Interviewer: The target is the PsbP C-terminal domain-containing protein from Treponema pedis: MKKMFIAVLFCTLFFAAASAQNSCTDKSGNFTFIMPDGWTAVNVSGAQYKLAAGLTIENFTQNISAVREKYSGTLEEYVEEAKKNILNSEILKEEEFGNDYNAEAKKIVFETVYENLLLKQYLYIFKIDNVCFLFTCSCLADEPEEIEDVFDESMKTFHTLHKEM

The starting nanobody, numbered sequentially along its chain, is: QVQLQESGGGLVQAGGSLRLSCAASGNISGIVYTGWYRQAPGKERELVAGIYSDGSTDYADSVKGRFTISRDNAKNTVYLQMNSLKPEDTAVYYCAVVREVRNGFLPGSVYWGQGTQVTVSS

Predicted complex (target, then binder):
Amino acid sequence: MKKMFIAVLFCTLFFAAASAQNSCTDKSGNFTFIMPDGWTAVNVSGAQYKLAAGLTIENFTQNISAVREKYSGTLEEYVEEAKKNILNSEILKEEEFGNDYNAEAKKIVFETVYENLLLKQYLYIFKIDNVCFLFTCSCLADEPEEIEDVFDESMKTFHTLHKEM
Amino acid sequence: QVQLQESGGGLVQAGGSLRLSCAASGNISGIVYTGWYRQAPGKERELVAGIYSDGSTDYADSVKGRFTISRDNAKNTVYLQMNSLKPEDTAVYYCAVVREVRNGFLPGSVYWGQGTQVTVSS
């Protein structure tokens, strides 16, 4: 009995550690998240964002973009300003989002048109101290709904590398 | 939309050189980054070298001093000069561009080439 439990724990720990290799970290080291399997981090100089790229389907590459900015207001105030930039698009879902690091977050799902493509965008907005992190997960609107679970699992791993003030 | 045409791959002996080209066409305004990535069989795709709109560059440690990325703006083409090639450089090499867009919450879009094979024999 005791030996069997020890073996199970070791296998579980090794498997979990091996599956955490796909990190996307801000160049300055302020934050990190785990990308979906097979995704690639794409660095962009001079931008205030980090980009992870997934599958290309019908000339659109699935992506997660991250922008950080200082913000002294509340998460709710930031979210209301962000929603003004959803230009005549239908908001499909707005809900609280739970993260593995107890970050305060809001999730907004909407559709938008980009160069004649109908996209579905999953916006995850975190506020940590005086900093907002805006994650936009984008795919074609007709992709299977399982893609939302993929984005949720990735965003659950988001955390800062040091306390934001 | 952006279209990428990669060329310059092939078979070369260890110690040799190749020059890869990535020519961009279509809606190329707003390209802020071009990178070369590679993927060996059974491995994850990894960054090799990147060049930013301000001309700064970035290299993987494994290629520093051997590879040089450069850009010809008149031809909308990014080059990867690969010198002192080793068998471990064998991979499919992919060009990627990021085009900055100001459409709500899509600050950039990523376009990939189809890849070009580089094979370095020992």

Designer: Every structure and binding effect here is a computed estimate, and none is measured.

Interviewer: Can the nanobody's F105D variant out-bind the starting design?

Designer: No, it is predicted to fall far short. Phe105, in CDR3, rests against the target's Ile86, Phe110, Leu123 and Leu134. Aspartate leaves the complex without a reliable pose, probably because a charge suits that greasy patch poorly.

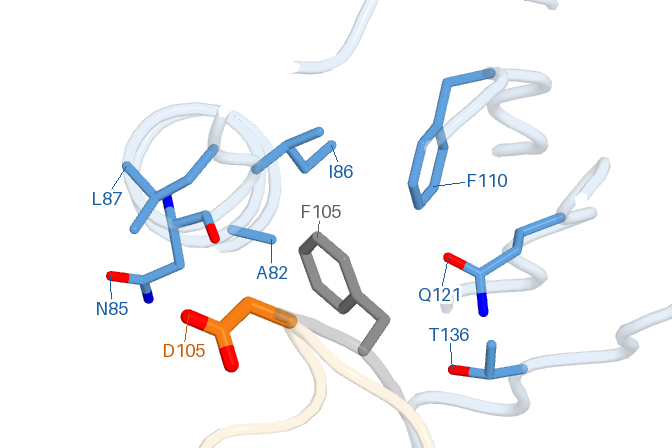
F105D near the target's Ile86 and Phe110, with the old side chain gray, the new one orange and target residues blue. In every panel, a dashed line is a polar contact in that particular model; some don't hold up in repeat predictions, and the text doesn't count them.

Interviewer: Is R99L an improvement?

Designer: No, a predicted step backward. CDR3's Arg99 hydrogen-bonds to the target's Tyr114 and forms a salt bridge with Glu115. Leucine's side chain can do neither, which may be why its placement is uncertain.

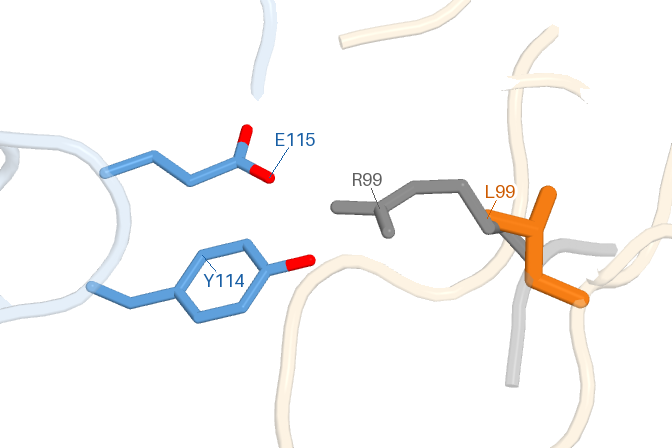
R99L with the target's Tyr114 and Glu115.

Interviewer: Is binding diminished with V98I and F105L?

Designer: Yes, greatly, in the prediction. CDR3's Val98 touches the target's Val44 and Leu51, while Phe105 covers the greasy patch. Both replacements stay hydrophobic, yet no dependable pose emerges, and neither can be blamed alone.

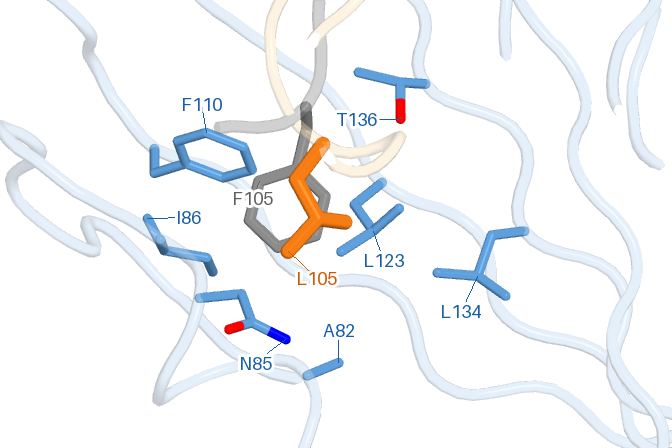
F105L with the target's Ile86, Phe110 and Leu123.

Interviewer: Is the effect of F105P on affinity positive, negative or null?

Designer: Negative, as computed, with an unresolved pose. Proline gives up the ring that reaches the target's Leu123 and Leu134, and it may also bend the loop unfavorably.

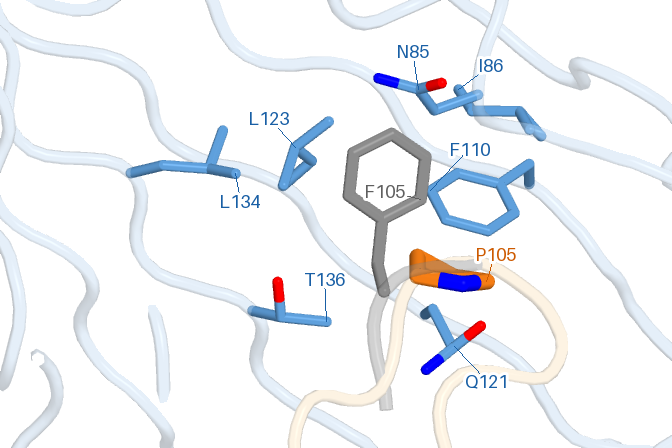
F105P with the target's Ile86, Leu123 and Leu134.

Interviewer: Your verdict on V101L: tighter, looser or the same?

Designer: Looser, by prediction. CDR3's Val101 leans on the target's Tyr114, and leucine yields no trustworthy arrangement. Losing the branch next to the backbone might matter.

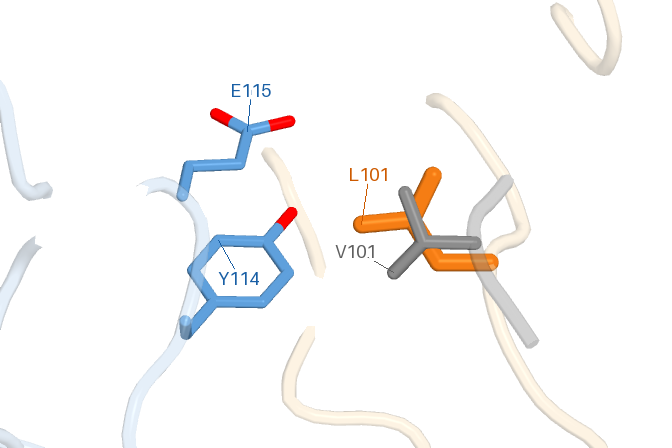
V101L with the target's Tyr114 and Glu115.

Interviewer: Can V32P with D58E beat the incumbent, our best design so far?

Designer: No, its predicted binding is much weaker, and its position unclear. Val32 in CDR1 has no steady target contact, while Asp58 in CDR2 pairs with the target's Lys27. Proline could distort CDR1, or the longer glutamate could misplace the charge.

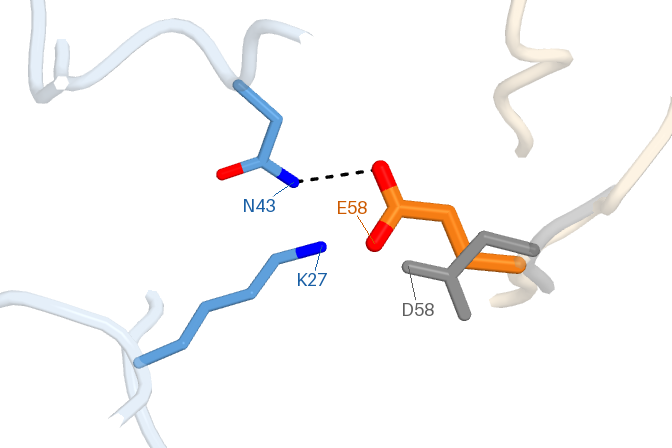
D58E with the target's Lys27 and Asn43.

Interviewer: Is V101D with P107D an improvement?

Designer: No, a large predicted setback, without a credible pose. Val101 lies against the target's Tyr114, and CDR3's Pro107 against Tyr49 and Ser65. The aspartates plausibly put charge where nonpolar packing is preferred.

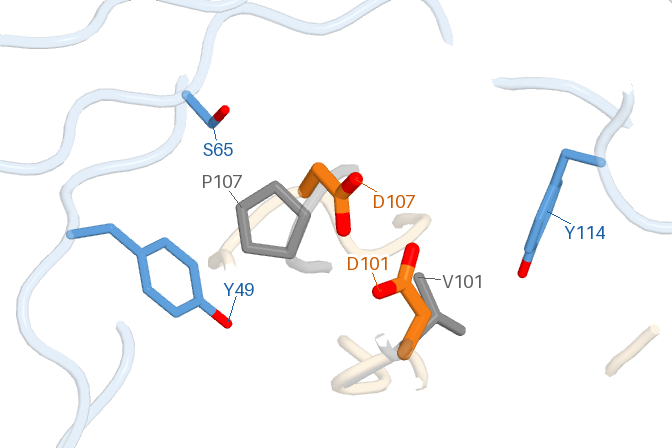
P107D and V101D laid onto the earlier design's pose, with the target's Tyr49, Ser65 and Tyr114.

Interviewer: Does Y52R diminish binding?

Designer: No, predicted binding is enhanced, and this becomes the incumbent. CDR2's Tyr52 hydrogen-bonds to the target's Lys27 and touches Asn43, Val44 and Ser45. Arginine instead settles against Ser45 and hydrogen-bonds to its backbone, while the binder's Asp58 loses its salt bridge. Those contacts don't readily explain the gain.

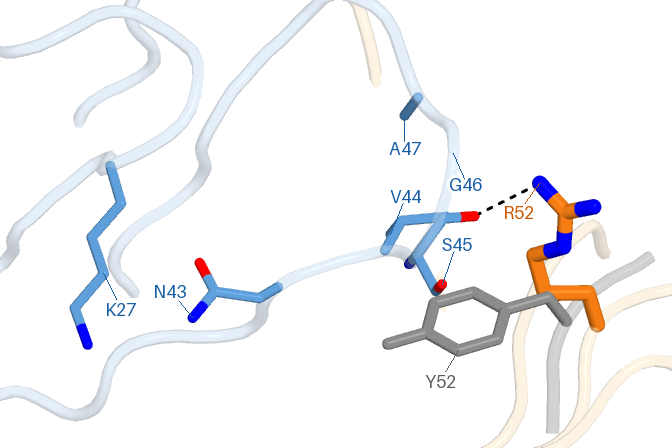
Y52R with the target's Lys27, Asn43, Val44 and Ser45.

Interviewer: Is V98I with F105I positive, negative or null?

Designer: Strongly negative in the model, with no settled pose. Val98's fit against the target's Val44 and Leu51 and Phe105's fit in the greasy patch are both altered. V98I features in both losing pairs that change these positions, but is never tested alone.

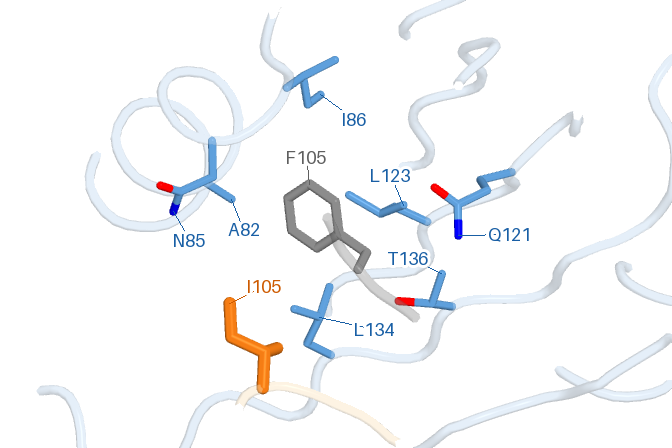
F105I laid onto the earlier design's pose, with the target's Ile86, Leu123 and Leu134.

Interviewer: F105Y with S109P: tighter, looser or the same?

Designer: Much looser, as predicted, and the docking is doubtful. Tyrosine brings a hydroxyl to the greasy patch, and proline constrains CDR3 where Ser109 meets the target's Tyr114. Either could be responsible.

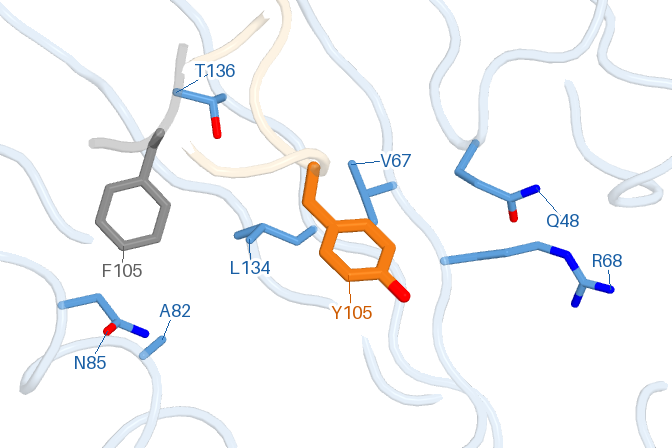
F105Y laid onto the earlier design's pose, with the target's Val67, Ala82 and Leu134.

Interviewer: Can G104P with L106F out-bind the incumbent?

Designer: Yes, it is predicted to, so both CDR3 replacements carry forward. Gly104 has no steady contact, whereas proline meets the target's Asn85. Phe106, like leucine, sits against the target's Phe60 and Tyr114. The binder's Phe105 leaves Phe110 but gains a backbone hydrogen bond to Ser65, and Pro107 reaches Val67. A stiffer loop and aromatic packing may both contribute.

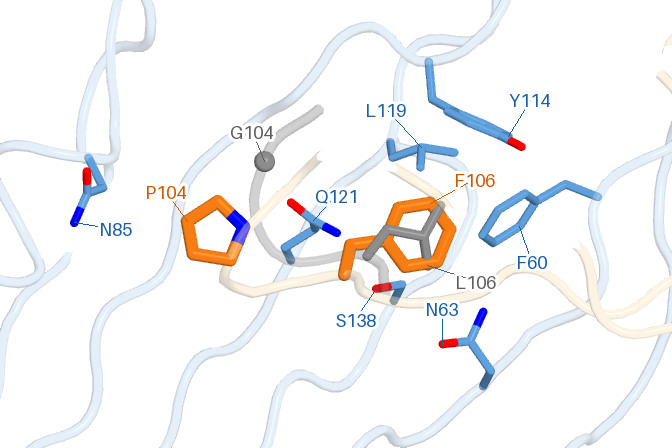
L106F and G104P with the target's Phe60, Asn85 and Tyr114.

Interviewer: Is R99I with E100I an improvement?

Designer: No, a big step backward in the prediction, with no convincing pose. Glu100 only grazes the target's Tyr49, but Arg99 holds Tyr114 and Glu115. As with R99L, losing those polar links is the likely cost.

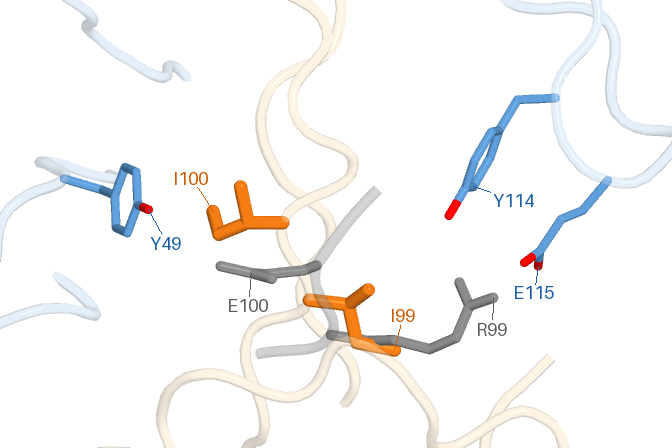
R99I and E100I with the target's Tyr49, Tyr114 and Glu115.

Interviewer: Is binding diminished by Y33Q with G108V?

Designer: Yes, it is computed to weaken. In CDR1, glutamine keeps Tyr33's hydrogen bond to the target's Asn43 backbone and its Val44 contact, but drops the packing on Val42 and Asn43. In CDR3, Val108 presses on the target's Tyr49 and Leu51, where glycine makes little contact. Nearby packing shifts, with Val98 leaving Leu51 and Phe106 trading Phe60 for Leu119 and Gln121. The losses apparently outweigh the gains.

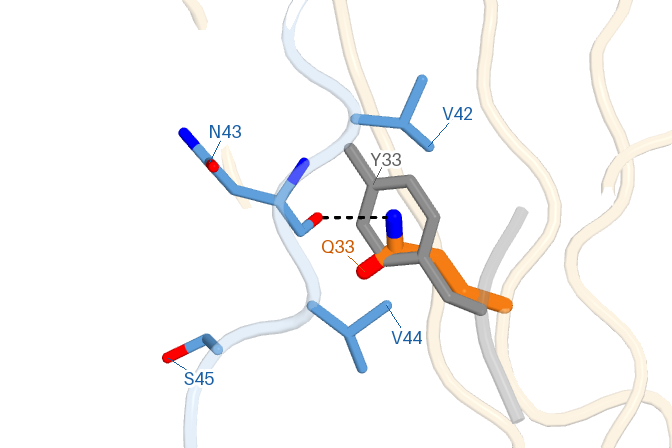
Y33Q with the target's Val42, Asn43 and Val44.

Interviewer: Is R52Y with V110I positive, negative or null?

Designer: Negative, by prediction. The restored Tyr52 adds the target's Val44 to its Ser45 contact. CDR3's Ile110 keeps valine's backbone hydrogen bond to the target's Thr61 but exchanges Val42 for Leu51, and framework Trp112 loses Thr40. Undoing the earlier arginine gain may account for it.

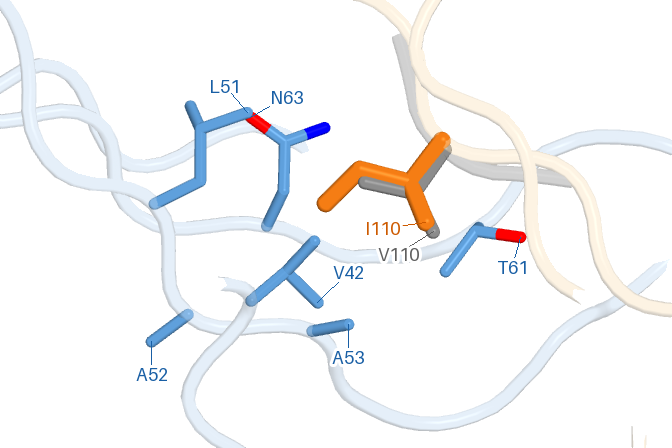
V110I with the target's Val42, Leu51, Ala53 and Thr61.

Interviewer: Your verdict on Y33L with F105H?

Designer: Far looser, as modelled. Leu33 keeps only the target's Val44, losing tyrosine's bond to Asn43. His105 hydrogen-bonds to the target's Ala82 backbone but no longer reaches Leu123 or Leu134. A polar ring may suit that patch badly, though the effects can't be separated.

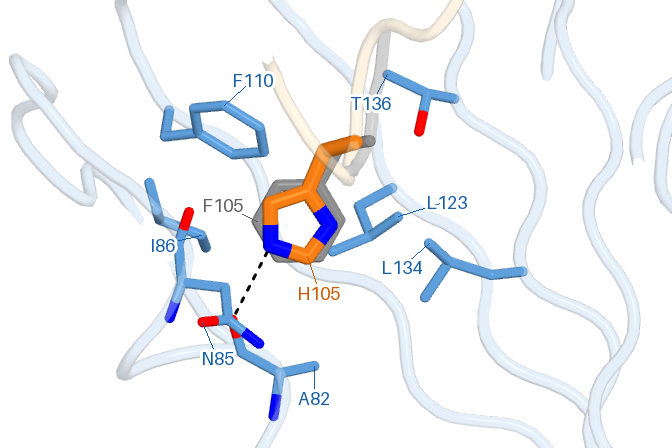
F105H with the target's Ala82, Ile86, Leu123 and Leu134.

Interviewer: Can V101I with F105V beat the incumbent?

Designer: Yes, in the prediction, making it the new incumbent. Ile101 keeps valine's contact with the target's Tyr114. Val105 gives up Leu123 and Leu134, but retains Asn85, Ile86 and the backbone bond to Thr136, and picks up Phe110. The binder's Gln1 and Asn103 gain hydrogen bonds to the backbones of Glu115 and Asn85, while its Tyr111 loses one to Tyr114. Neither replacement gets sole credit, but the ring at 105 seems dispensable in this remodelled loop.

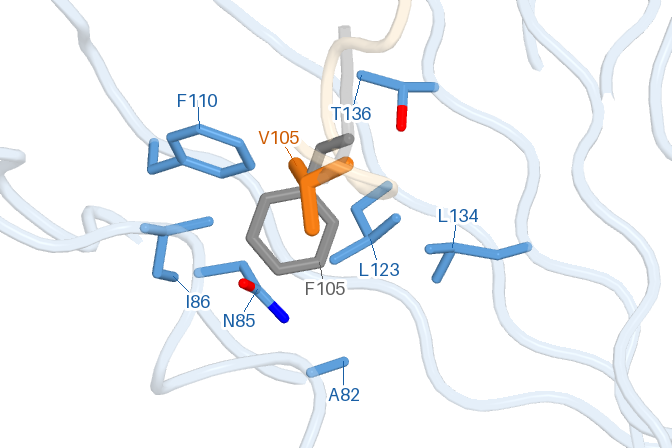
F105V with the target's Asn85, Ile86, Phe110 and Thr136.

Interviewer: Is G108F an improvement?

Designer: No, it is predicted to be on par, so glycine stays. Glycine only brushes the target's Leu51 and Asn63, while phenylalanine covers Val44, Tyr49 and Leu51. However, the binder's Tyr33 and Val98 lose Val44, and Glu100 loses its hydrogen bond to Tyr49. The ring seems largely to displace existing contacts.

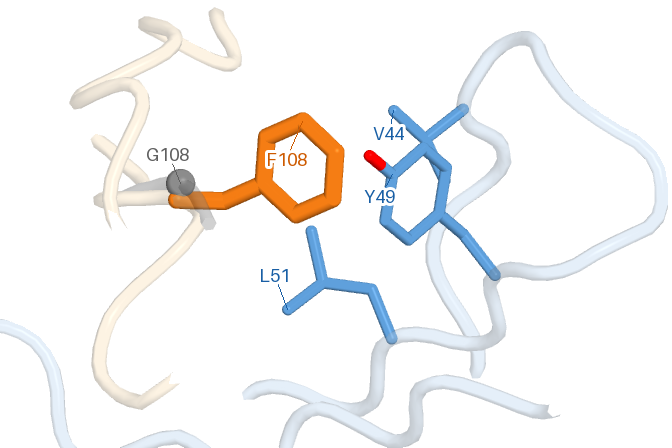
G108F with the target's Val44, Tyr49 and Leu51.

Interviewer: Which design is best overall?

Designer: The one carrying Y52R, V101I, G104P, F105V and L106F, with a confidently modelled interface and far better predicted binding than the start: QVQLQESGGGLVQAGGSLRLSCAASGNISGIVYTGWYRQAPGKERELVAGIRSDGSTDYADSVKGRFTISRDNAKNTVYLQMNSLKPEDTAVYYCAVVREIRNPVFPGSVYWGQGTQVTVSS

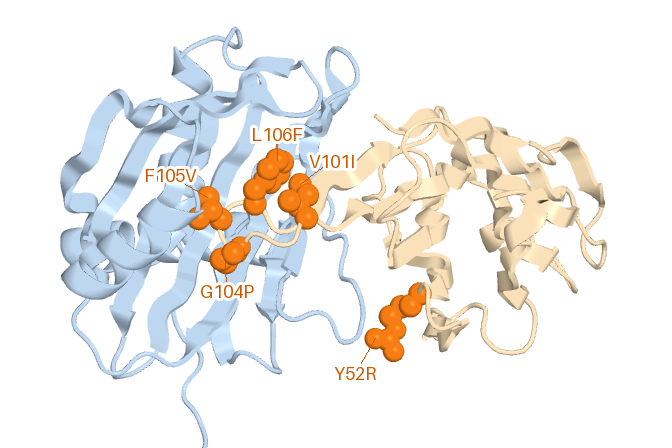
The final complex, with the target pale blue, the binder pale orange and side chains that differ from the start as orange spheres.

Interviewer: What does this target want from a binder?

Designer: The predictions favor an interface carried by CDR3. Arg99 supplies polar links to the target's Tyr114 and Glu115, with Ile101 and Phe106 packing around Tyr114. Position 105 suits a nonpolar side chain against the target's Ile86 and Phe110: phenylalanine at first, or valine alongside Ile101, Pro104 and Phe106. The binder's Val98, Pro107 and Val110 provide compact nonpolar packing. Outside CDR3, the predictions favor arginine at 52, by the target's Ser45, and keeping Tyr33.

They disfavor aspartate or proline at 105, leucine at 101 and nonpolar replacements for Arg99. More tentatively, from paired changes, they disfavor polar rings at 105, isoleucine at 98 and negative charge at 101 and 107. Extra bulk at 108 brings no predicted benefit.